# Mutating a minibinder against X-Pro aminopeptidase

The target is X-Pro aminopeptidase from Pseudomonadota: MNAATKLQNFREKDPLFKDLSFDTISGSGPNGAIVHYRVTEESNRTIELGDLYLVDSGAQYLDGTTDITRTIAVGDPGDEAKNYFTRVLKGHIAIASSKFPVGTNGSQLDALARAPLWAIGADYDHGTGHGVGSYLGVHEGPQRISKLPNSVSLQPGMIVSNEPGYYKSGAYGIRLENLLVVQSEIIPNSERAMLSFETITLAPFDRSMILNELLEDHEKSWLNNYHAWVRKQLLPLLSTNDGAWLIDATEPL

The starting minibinder is: MKRSRGLEMLEDMREILKDLLKEFDSESIRKMLKKVEDILRLYEKNPDSEEVDRKLRRFERIFQDFIIFIIIRFIFRKVEKRRNQ

Modelled complex:
Amino acid sequence: MNAATKLQNFREKDPLFKDLSFDTISGSGPNGAIVHYRVTEESNRTIELGDLYLVDSGAQYLDGTTDITRTIAVGDPGDEAKNYFTRVLKGHIAIASSKFPVGTNGSQLDALARAPLWAIGADYDHGTGHGVGSYLGVHEGPQRISKLPNSVSLQPGMIVSNEPGYYKSGAYGIRLENLLVVQSEIIPNSERAMLSFETITLAPFDRSMILNELLEDHEKSWLNNYHAWVRKQLLPLLSTNDGAWLIDATEPL
Amino acid sequence: MKRSRGLEMLEDMREILKDLLKEFDSESIRKMLKKVEDILRLYEKNPDSEEVDRKLRRFERIFQDFIIFIIIRFIFRKVEKRRNQ
Repeated sequence: MNAATKLQNFREKDPLFKDLSFDTISGSGPNGAIVHYRVTEESNRTIELGDLYLVDSGAQYLDGTTDITRTIAVGDPGDEAKNYFTRVLKGHIAIASSKFPVGTNGSQLDALARAPLWAIGADYDHGTGHGVGSYLGVHEGPQRISKLPNSVSLQPGMIVSNEPGYYKSGAYGIRLENLLVVQSEIIPNSERAMLSFETITLAPFDRSMILNELLEDHEKSWLNNYHAWVRKQLLPLLSTNDGAWLIDATEPL
Repeated sequence: MKRSRGLEMLEDMREILKDLLKEFDSESIRKMLKKVEDILRLYEKNPDSEEVDRKLRRFERIFQDFIIFIIIRFIFRKVEKRRNQ
């Protein structure tokens, strides 16, 4: 019996995989709690113990929309997967930390997300981000971050996803998604009116997947500051056990 | 009689947390459920209070952040069990 057959049988009987294939949290408010299990729907069935697990979780609650993707190690996925994961993270950080003039549209930012993968001859075949609405779930505004030309400039208050990825056909997928809000950026002595992003998603990245030597100092700082912010915001809400887990998960690199 | 939007939101939050407890028995979820029930009682006593409305609007963001965390925490706990087997 080959490894693929054994893994398939294990995944089909595992309560974790079954739960992730069904929306188990939408019981009372299906319009307000939409959970996306793209891992199983995108043929990520080659995930093995010791590999990657992609979780795409989207939710519409009464006054807001959440959309988040994390890629999590199941055991030790090896250096190849960590290299791609880290480069996807570098692209995510490049978007999240960018500053740009008023009048910039998302197509002008898209290359920043892809450049770390382009450096090793890789890419992904979806947009880096799309508009996210508020209330009642329908959410694709005119704003996006993608290769396609877009005449809509980014404006303060617009929400856009930041979801670079990498997909190795027949093997695994990686995607790291946060939501961003466009905001005005005050830069001392700036010659132009500037914008930036505020990250509004609060979830840790899987630090076990990160090759520290591939991150530049400013990227490490961004991640450590993000994780510190996640920790600060969530700890008051948590029990002692979950708080201890979060502290460990958000330790600085 | 038409239900207020705030009461409907709090009842939905309560149901979401109860459903999560079926899948993931967590002290954090119980703690959050108590917070929702406390705000529900305040809302029922003072349905027209601007102060209660402000508390609810601030709480909704907190609730969304909490739910995202719980889903991620649940997944990591399941993955950790796999690593240790």

Every structure and binding outcome here is a computed prediction, not a measurement.

## 1. Ile72Val/Lys78Tyr

In the binder's third helix, Ile72 grazes target Arg70, Ala203 and Trp245, while Lys78 brushes target Leu16 and Asp19. Is Ile72Val/Lys78Tyr worth pursuing?

Not for binding, which is predicted to stay about the same. The binder shifts, Val72 skims target Pro204, and Tyr78 settles against target Phe10, Asp14 and Phe17. A ring suits those phenylalanines, but the smaller valine may offset any gain. The starting design stays.

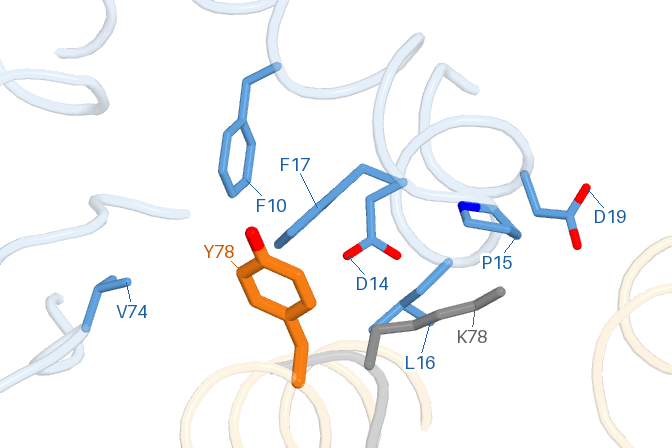
Lys78Tyr near target Phe10, Asp14 and Phe17, with the old side chain gray, the new one orange and target residues blue. The close-ups each come from a single predicted structure, whose polar contacts are dashed; the text goes by what most predictions agree on, which may be fewer bonds.

## 2. Ser28Arg/Phe66Leu

Binder Ser28, in the second helix, lies against target Leu238 and hydrogen-bonds to target Ser239 and Asp242. Third-helix Phe66 covers target Leu237 and Leu238. Does Ser28Arg/Phe66Leu retain less affinity than the starting design?

Yes, far less is predicted, and the model cannot place the binder reliably. Arginine may be too long for the serine's niche, and leucine offers less hydrophobic surface. Either could be responsible.

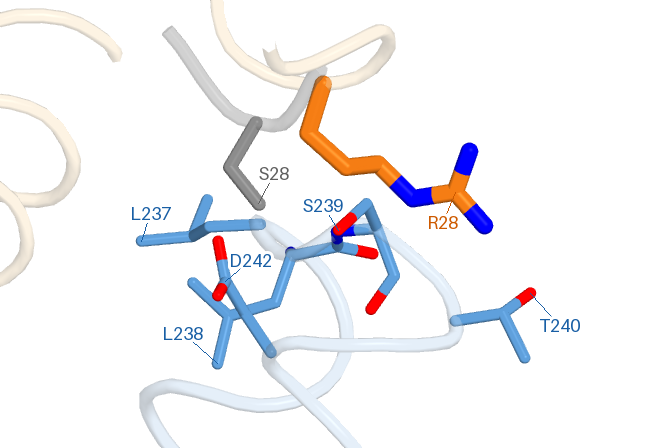
Ser28Arg, overlaid on the earlier pose, near target Leu238, Ser239 and Asp242.

## 3. Ile70Met

Binder Ile70, in the third helix, only grazes target Asp242. Does Ile70Met bind more tightly than the starting design?

Yes, the prediction is tighter binding. Met70 lightly touches target Leu238 as well as Asp242. A flexible, unbranched side chain may fit this edge better, though such faint contacts hardly explain the gain. This becomes the best design so far.

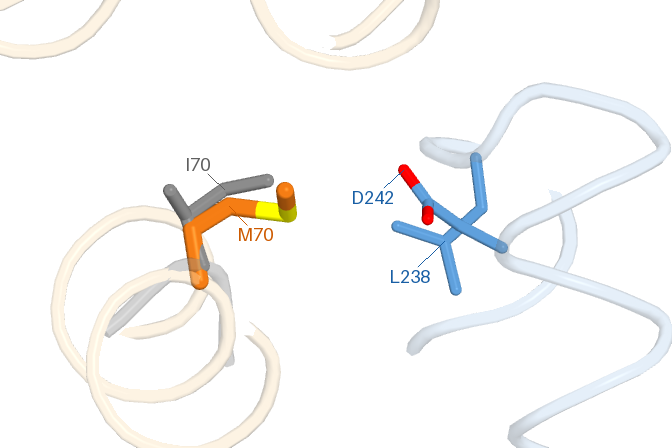
Ile70Met beside target Leu238 and Asp242.

## 4. Leu20Trp/Lys78Trp

In the current binder, first-helix Leu20 rests on target Phe22, and Lys78 has no stable partner. Is there any binding benefit from Leu20Trp/Lys78Trp?

Yes, a predicted benefit. Trp20 packs against target Ile25 and hydrogen-bonds to the backbone of target Thr24, while Trp78 meets target Phe17 and Ile47. The binder shifts, trading several contacts for second-helix packing on target Leu237 and Leu238. Broad rings plausibly suit these hydrophobic patches, though neither can be credited alone. Both join Met70 in the best design so far.

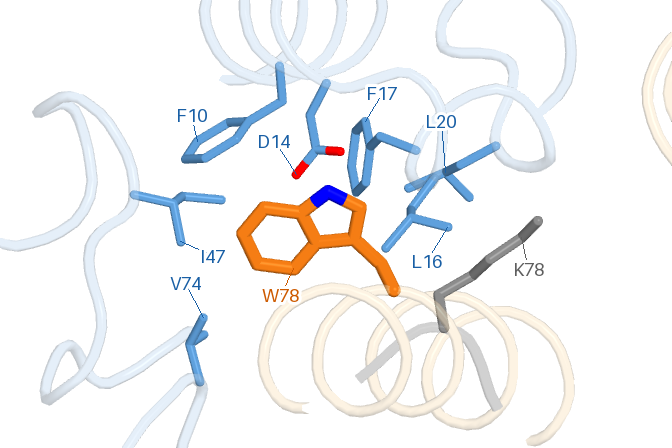
Lys78Trp near target Phe17 and Ile47.

## 5. Asp65Ser

Binder Asp65, in the third helix, sits against target Leu202 and hydrogen-bonds to its backbone. Is Asp65Ser worth pursuing?

Not for binding, which is predicted to hold level. Ser65 keeps both interactions despite a shift in pose, suggesting that a small polar group suffices without the charge. Asp65 is kept.

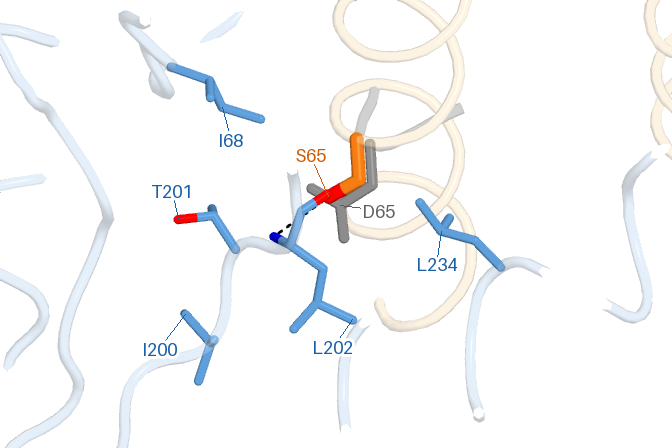
Asp65Ser near target Thr201 and Leu202.

## 6. Lys81His

Late in the third helix, binder Lys81 makes no lasting target contact. Does Lys81His retain less affinity than the best design so far?

No, its predicted affinity is about equal. His81 reaches target Leu16, but this peripheral contact seems to add little, and the mutation is not kept.

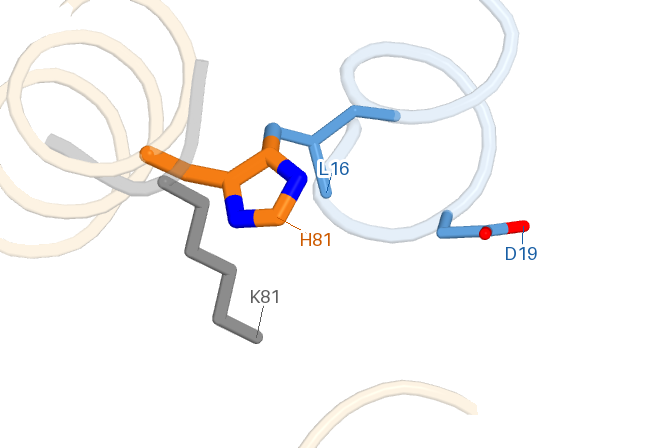
Lys81His near target Leu16 and Asp19.

## 7. Trp78Tyr

Binder Trp78 rests on target Phe17 and Ile47. Does Trp78Tyr bind more tightly than the best design so far?

No, about as tightly in the model. Tyr78 finds no stable partner, while binder residues 65 and 68 gain packing. Either those gains compensate or the tryptophan's contacts are dispensable. Trp78 stays.

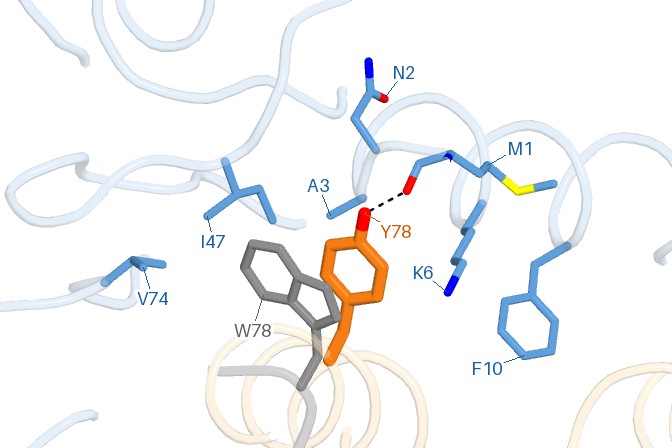
Trp78Tyr near target Phe10, Ile47 and Val74.

## 8. Lys31Met

Binder Lys31, in the second helix, hydrogen-bonds to the backbones of target Pro236 and Leu238 and leans on the latter. Does Lys31Met bring any benefit?

Neither benefit nor harm is predicted. The pose moves, and Met31 packs against target Leu238 and Ser239. Packing may make up for the lost hydrogen bonds. Lys31 remains.

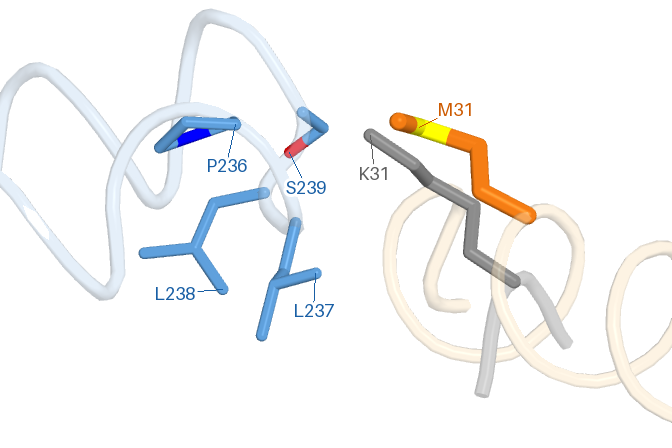
Lys31Met beside target Pro236, Leu238 and Ser239.

## 9. Ser28Ala/Glu60Asn

Binder Ser28 hydrogen-bonds to target Ser239 and Asp242, whereas third-helix Glu60 just brushes target Leu62 and Thr65. Is Ser28Ala/Glu60Asn worth pursuing?

No, predicted binding is far worse, with no dependable pose. Alanine is small, so crowding is an unlikely cause. Both variants that remove the Ser28 hydroxyl fare badly, pointing to its hydrogen bonds, although each carries a second mutation.

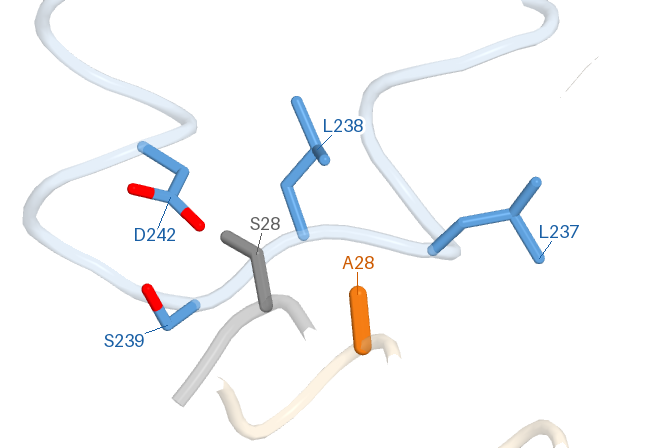
Ser28Ala near target Leu238, Ser239 and Asp242.

## 10. Lys81Arg/Gln85Tyr

Neither Lys81 nor Gln85, at the binder's tip, engages the target consistently. Does Lys81Arg/Gln85Tyr retain less affinity than the best design so far?

No, it is predicted to retain about the same. Neither replacement finds a partner, which probably explains the indifference. Neither is kept.

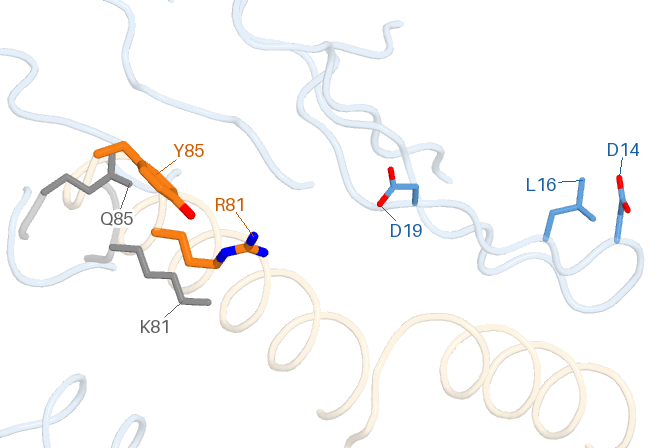
Lys81Arg/Gln85Tyr, with target Asp14, Leu16 and Asp19.

## 11. Gln64Glu/Arg73Lys

In the binder's third helix, Gln64 touches target Thr66, while Arg73 forms a salt bridge with target Asp242 and lies against target Trp245. Does Gln64Glu/Arg73Lys bind more tightly than the best design so far?

No, less tightly by prediction. Glu64 adds a hydrogen bond to target Thr66 and Lys73 keeps both partners, but the binder shifts and its Phe69 leaves target Pro204. Burying a new charge may be costly, or lysine may cover the tryptophan less well than arginine's flat tip does.

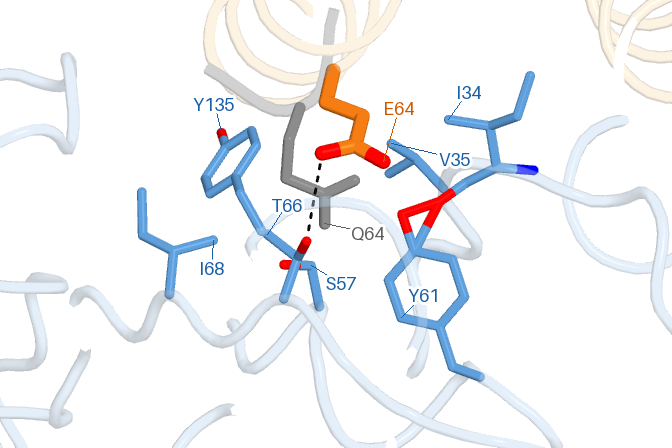
Gln64Glu near target Tyr61, Thr66 and Ile68.

## 12. Glu23His/Phe74Ile

The binder's first-helix Glu23 skims target Thr24, and third-helix Phe74 has no regular partner. Is anything gained from Glu23His/Phe74Ile?

No gain or loss is predicted. His23 grazes target Asp19 and Ile74 meets target Leu20, while binder Ile71 loses target Ile25. These exchanges may cancel, and the best design so far stands.

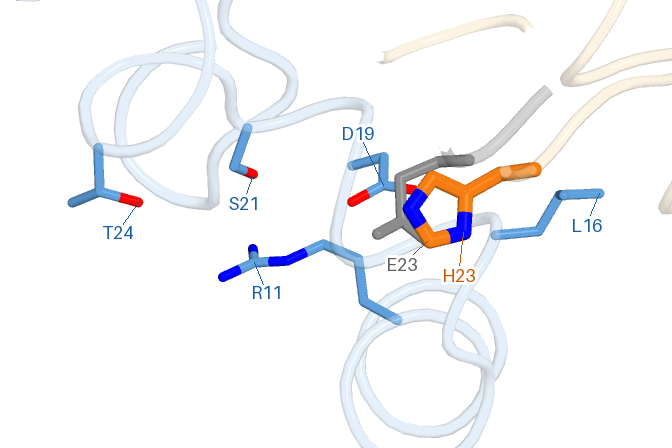
Glu23His near target Asp19 and Thr24.

## 13. Glu60Met/Arg83Tyr

Binder Glu60 lightly touches target Leu62 and Thr65, and Arg83, late in the third helix, brushes target Val74 and Gly75. Is Glu60Met/Arg83Tyr worth pursuing?

Not for binding, which the model leaves essentially unchanged. In a shifted pose, Tyr83 hydrogen-bonds to the backbone of target Ile47 and packs on target Leu49, perhaps offsetting contacts lost by binder Met9 and Ile71. Neither mutation is kept. Met60 has no steady partner, so Glu60 looks dispensable, strengthening the case for Ser28 in variant 9.

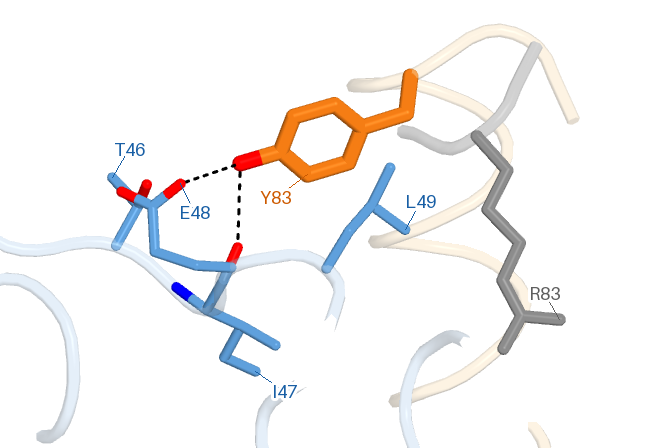
Arg83Tyr near target Ile47 and Leu49, with the old binder overlaid on the new pose.

## 14. Gln64Pro/Trp78Tyr

Binder Gln64 meets target Thr66, and Trp78 covers target Phe17 and Ile47. Does Gln64Pro/Trp78Tyr retain less affinity than the best design so far?

Yes, less is predicted. Pro64 still touches target Thr66 and Tyr78 touches target Ile47, but the binder moves and its Asp65 loses the hydrogen bond to target Leu202. Trp78Tyr alone was neutral, so suspicion falls on proline, which lacks the backbone hydrogen that helices rely on.

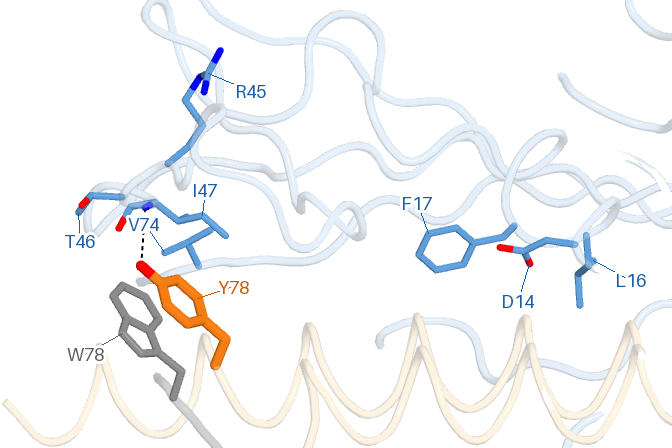
Trp78Tyr near target Phe17 and Ile47.

## 15. Met32Trp

Binder Met32, in the second helix, packs against target Leu237. Does Met32Trp bind more tightly than the best design so far?

No, predicted binding is far weaker. Trp32 keeps that contact and adds a hydrogen bond to the leucine's backbone. Yet the binder shifts, and its Met9, Lys31 and Lys35 lose their packing on target Leu62, Leu238 and Leu237, respectively. The rigid ring is probably too bulky here.

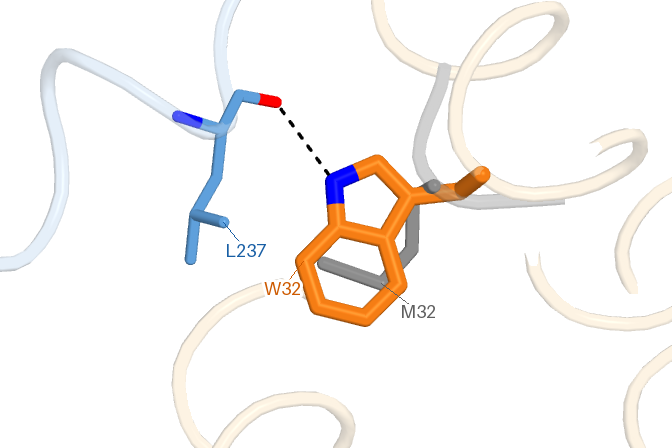
Met32Trp beside target Leu237.

## 16. Arg77Ala

Binder Arg77, in the third helix, has no persistent target contact. Is there any benefit from Arg77Ala?

The model shows no benefit and no harm. Ala77 is equally unengaged, so this side chain seems to contribute little to binding. Arg77 stays.

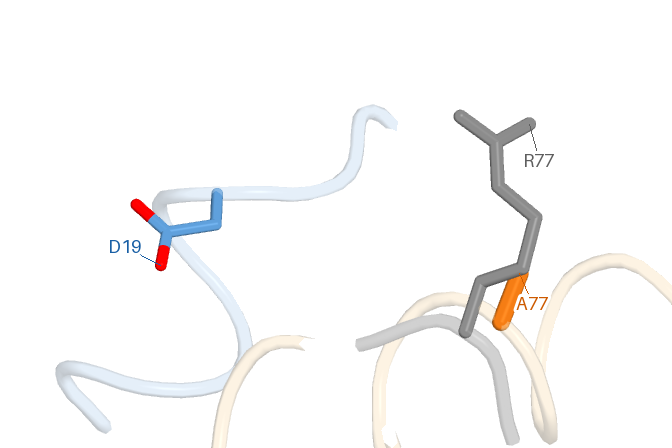
Arg77Ala, with target Asp19.

## 17. Phe24Glu/Arg83Leu

Phe24, in the loop after the binder's first helix, rests on target Ser21, and Arg83 grazes target Val74 and Gly75. Is Phe24Glu/Arg83Leu worth pursuing?

No, it is predicted to bind worse. Leu83 packs on target Val74 and Gly75, but Glu24 has no stable partner and the pose shifts. Position 83 tolerated tyrosine, so losing the ring at 24 is the likelier, though unproven, cause.

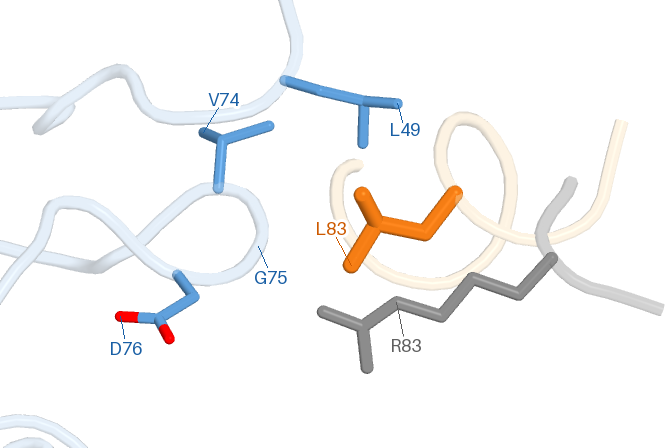
Arg83Leu near target Leu49, Val74 and Gly75.

## 18. Arg5Met/Phe63Leu

The binder's first-helix Arg5 forms a salt bridge with target Asp63, while third-helix Phe63 brushes target Tyr61. Does Arg5Met/Phe63Leu retain less affinity than the best design so far?

Yes, less by prediction. Met5 only skims target Tyr135, Leu63 has no lasting partner, and the shifted binder loses packing on target Leu237 and Leu238. The missing salt bridge is a plausible cause, but the smaller residue at 63 may contribute.

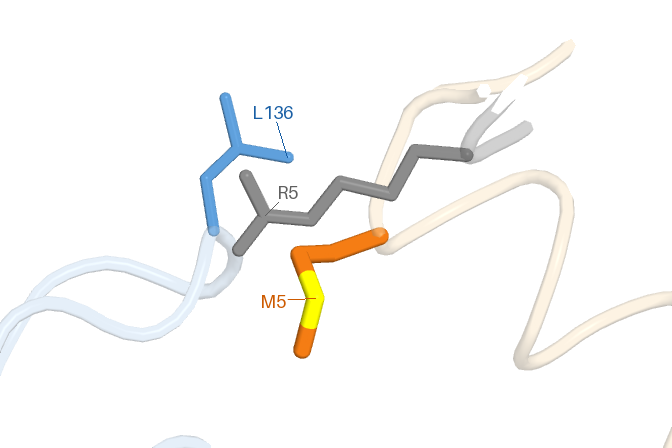
Arg5Met near target Leu136, with the old binder overlaid on the new pose.

## What the predictions favor

The best design overall is variant 4, carrying Leu20Trp/Ile70Met/Lys78Trp and predicted to bind better than the start: MKRSRGLEMLEDMREILKDWLKEFDSESIRKMLKKVEDILRLYEKNPDSEEVDRKLRRFERIFQDFIIFMIIRFIFRWVEKRRNQ

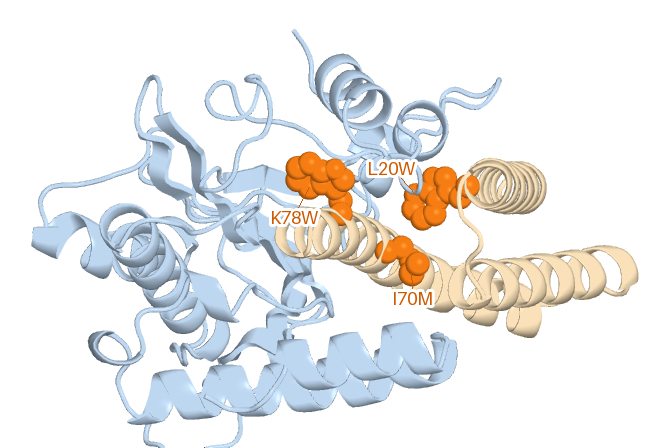
The final complex, with the target pale blue, the binder pale orange and the mutated side chains as orange spheres.

The modelled interface centers on target Leu237, Leu238, Asp242 and Trp245. There the predictions favor a small hydrogen-bonding serine at binder position 28, flexible methionines at 32 and 70, and arginine at 73. Binder Phe66 and Phe69 supply aromatic packing, though neither was tested alone.

Elsewhere on the binder, they favor tryptophan at 20 against target Ile25, tryptophan or tyrosine at 78, and aspartate or serine at 65 for the backbone of target Leu202. Paired mutations tentatively support keeping Arg5 opposite target Asp63, along with Phe24 and Gln64.

The changes to avoid are bulk at 32 and, probably, proline at 64 or loss of the hydroxyl at 28. Binder positions 77, 81 and 85 appear tolerant, and an extra contact offers little predicted benefit when it displaces those already made.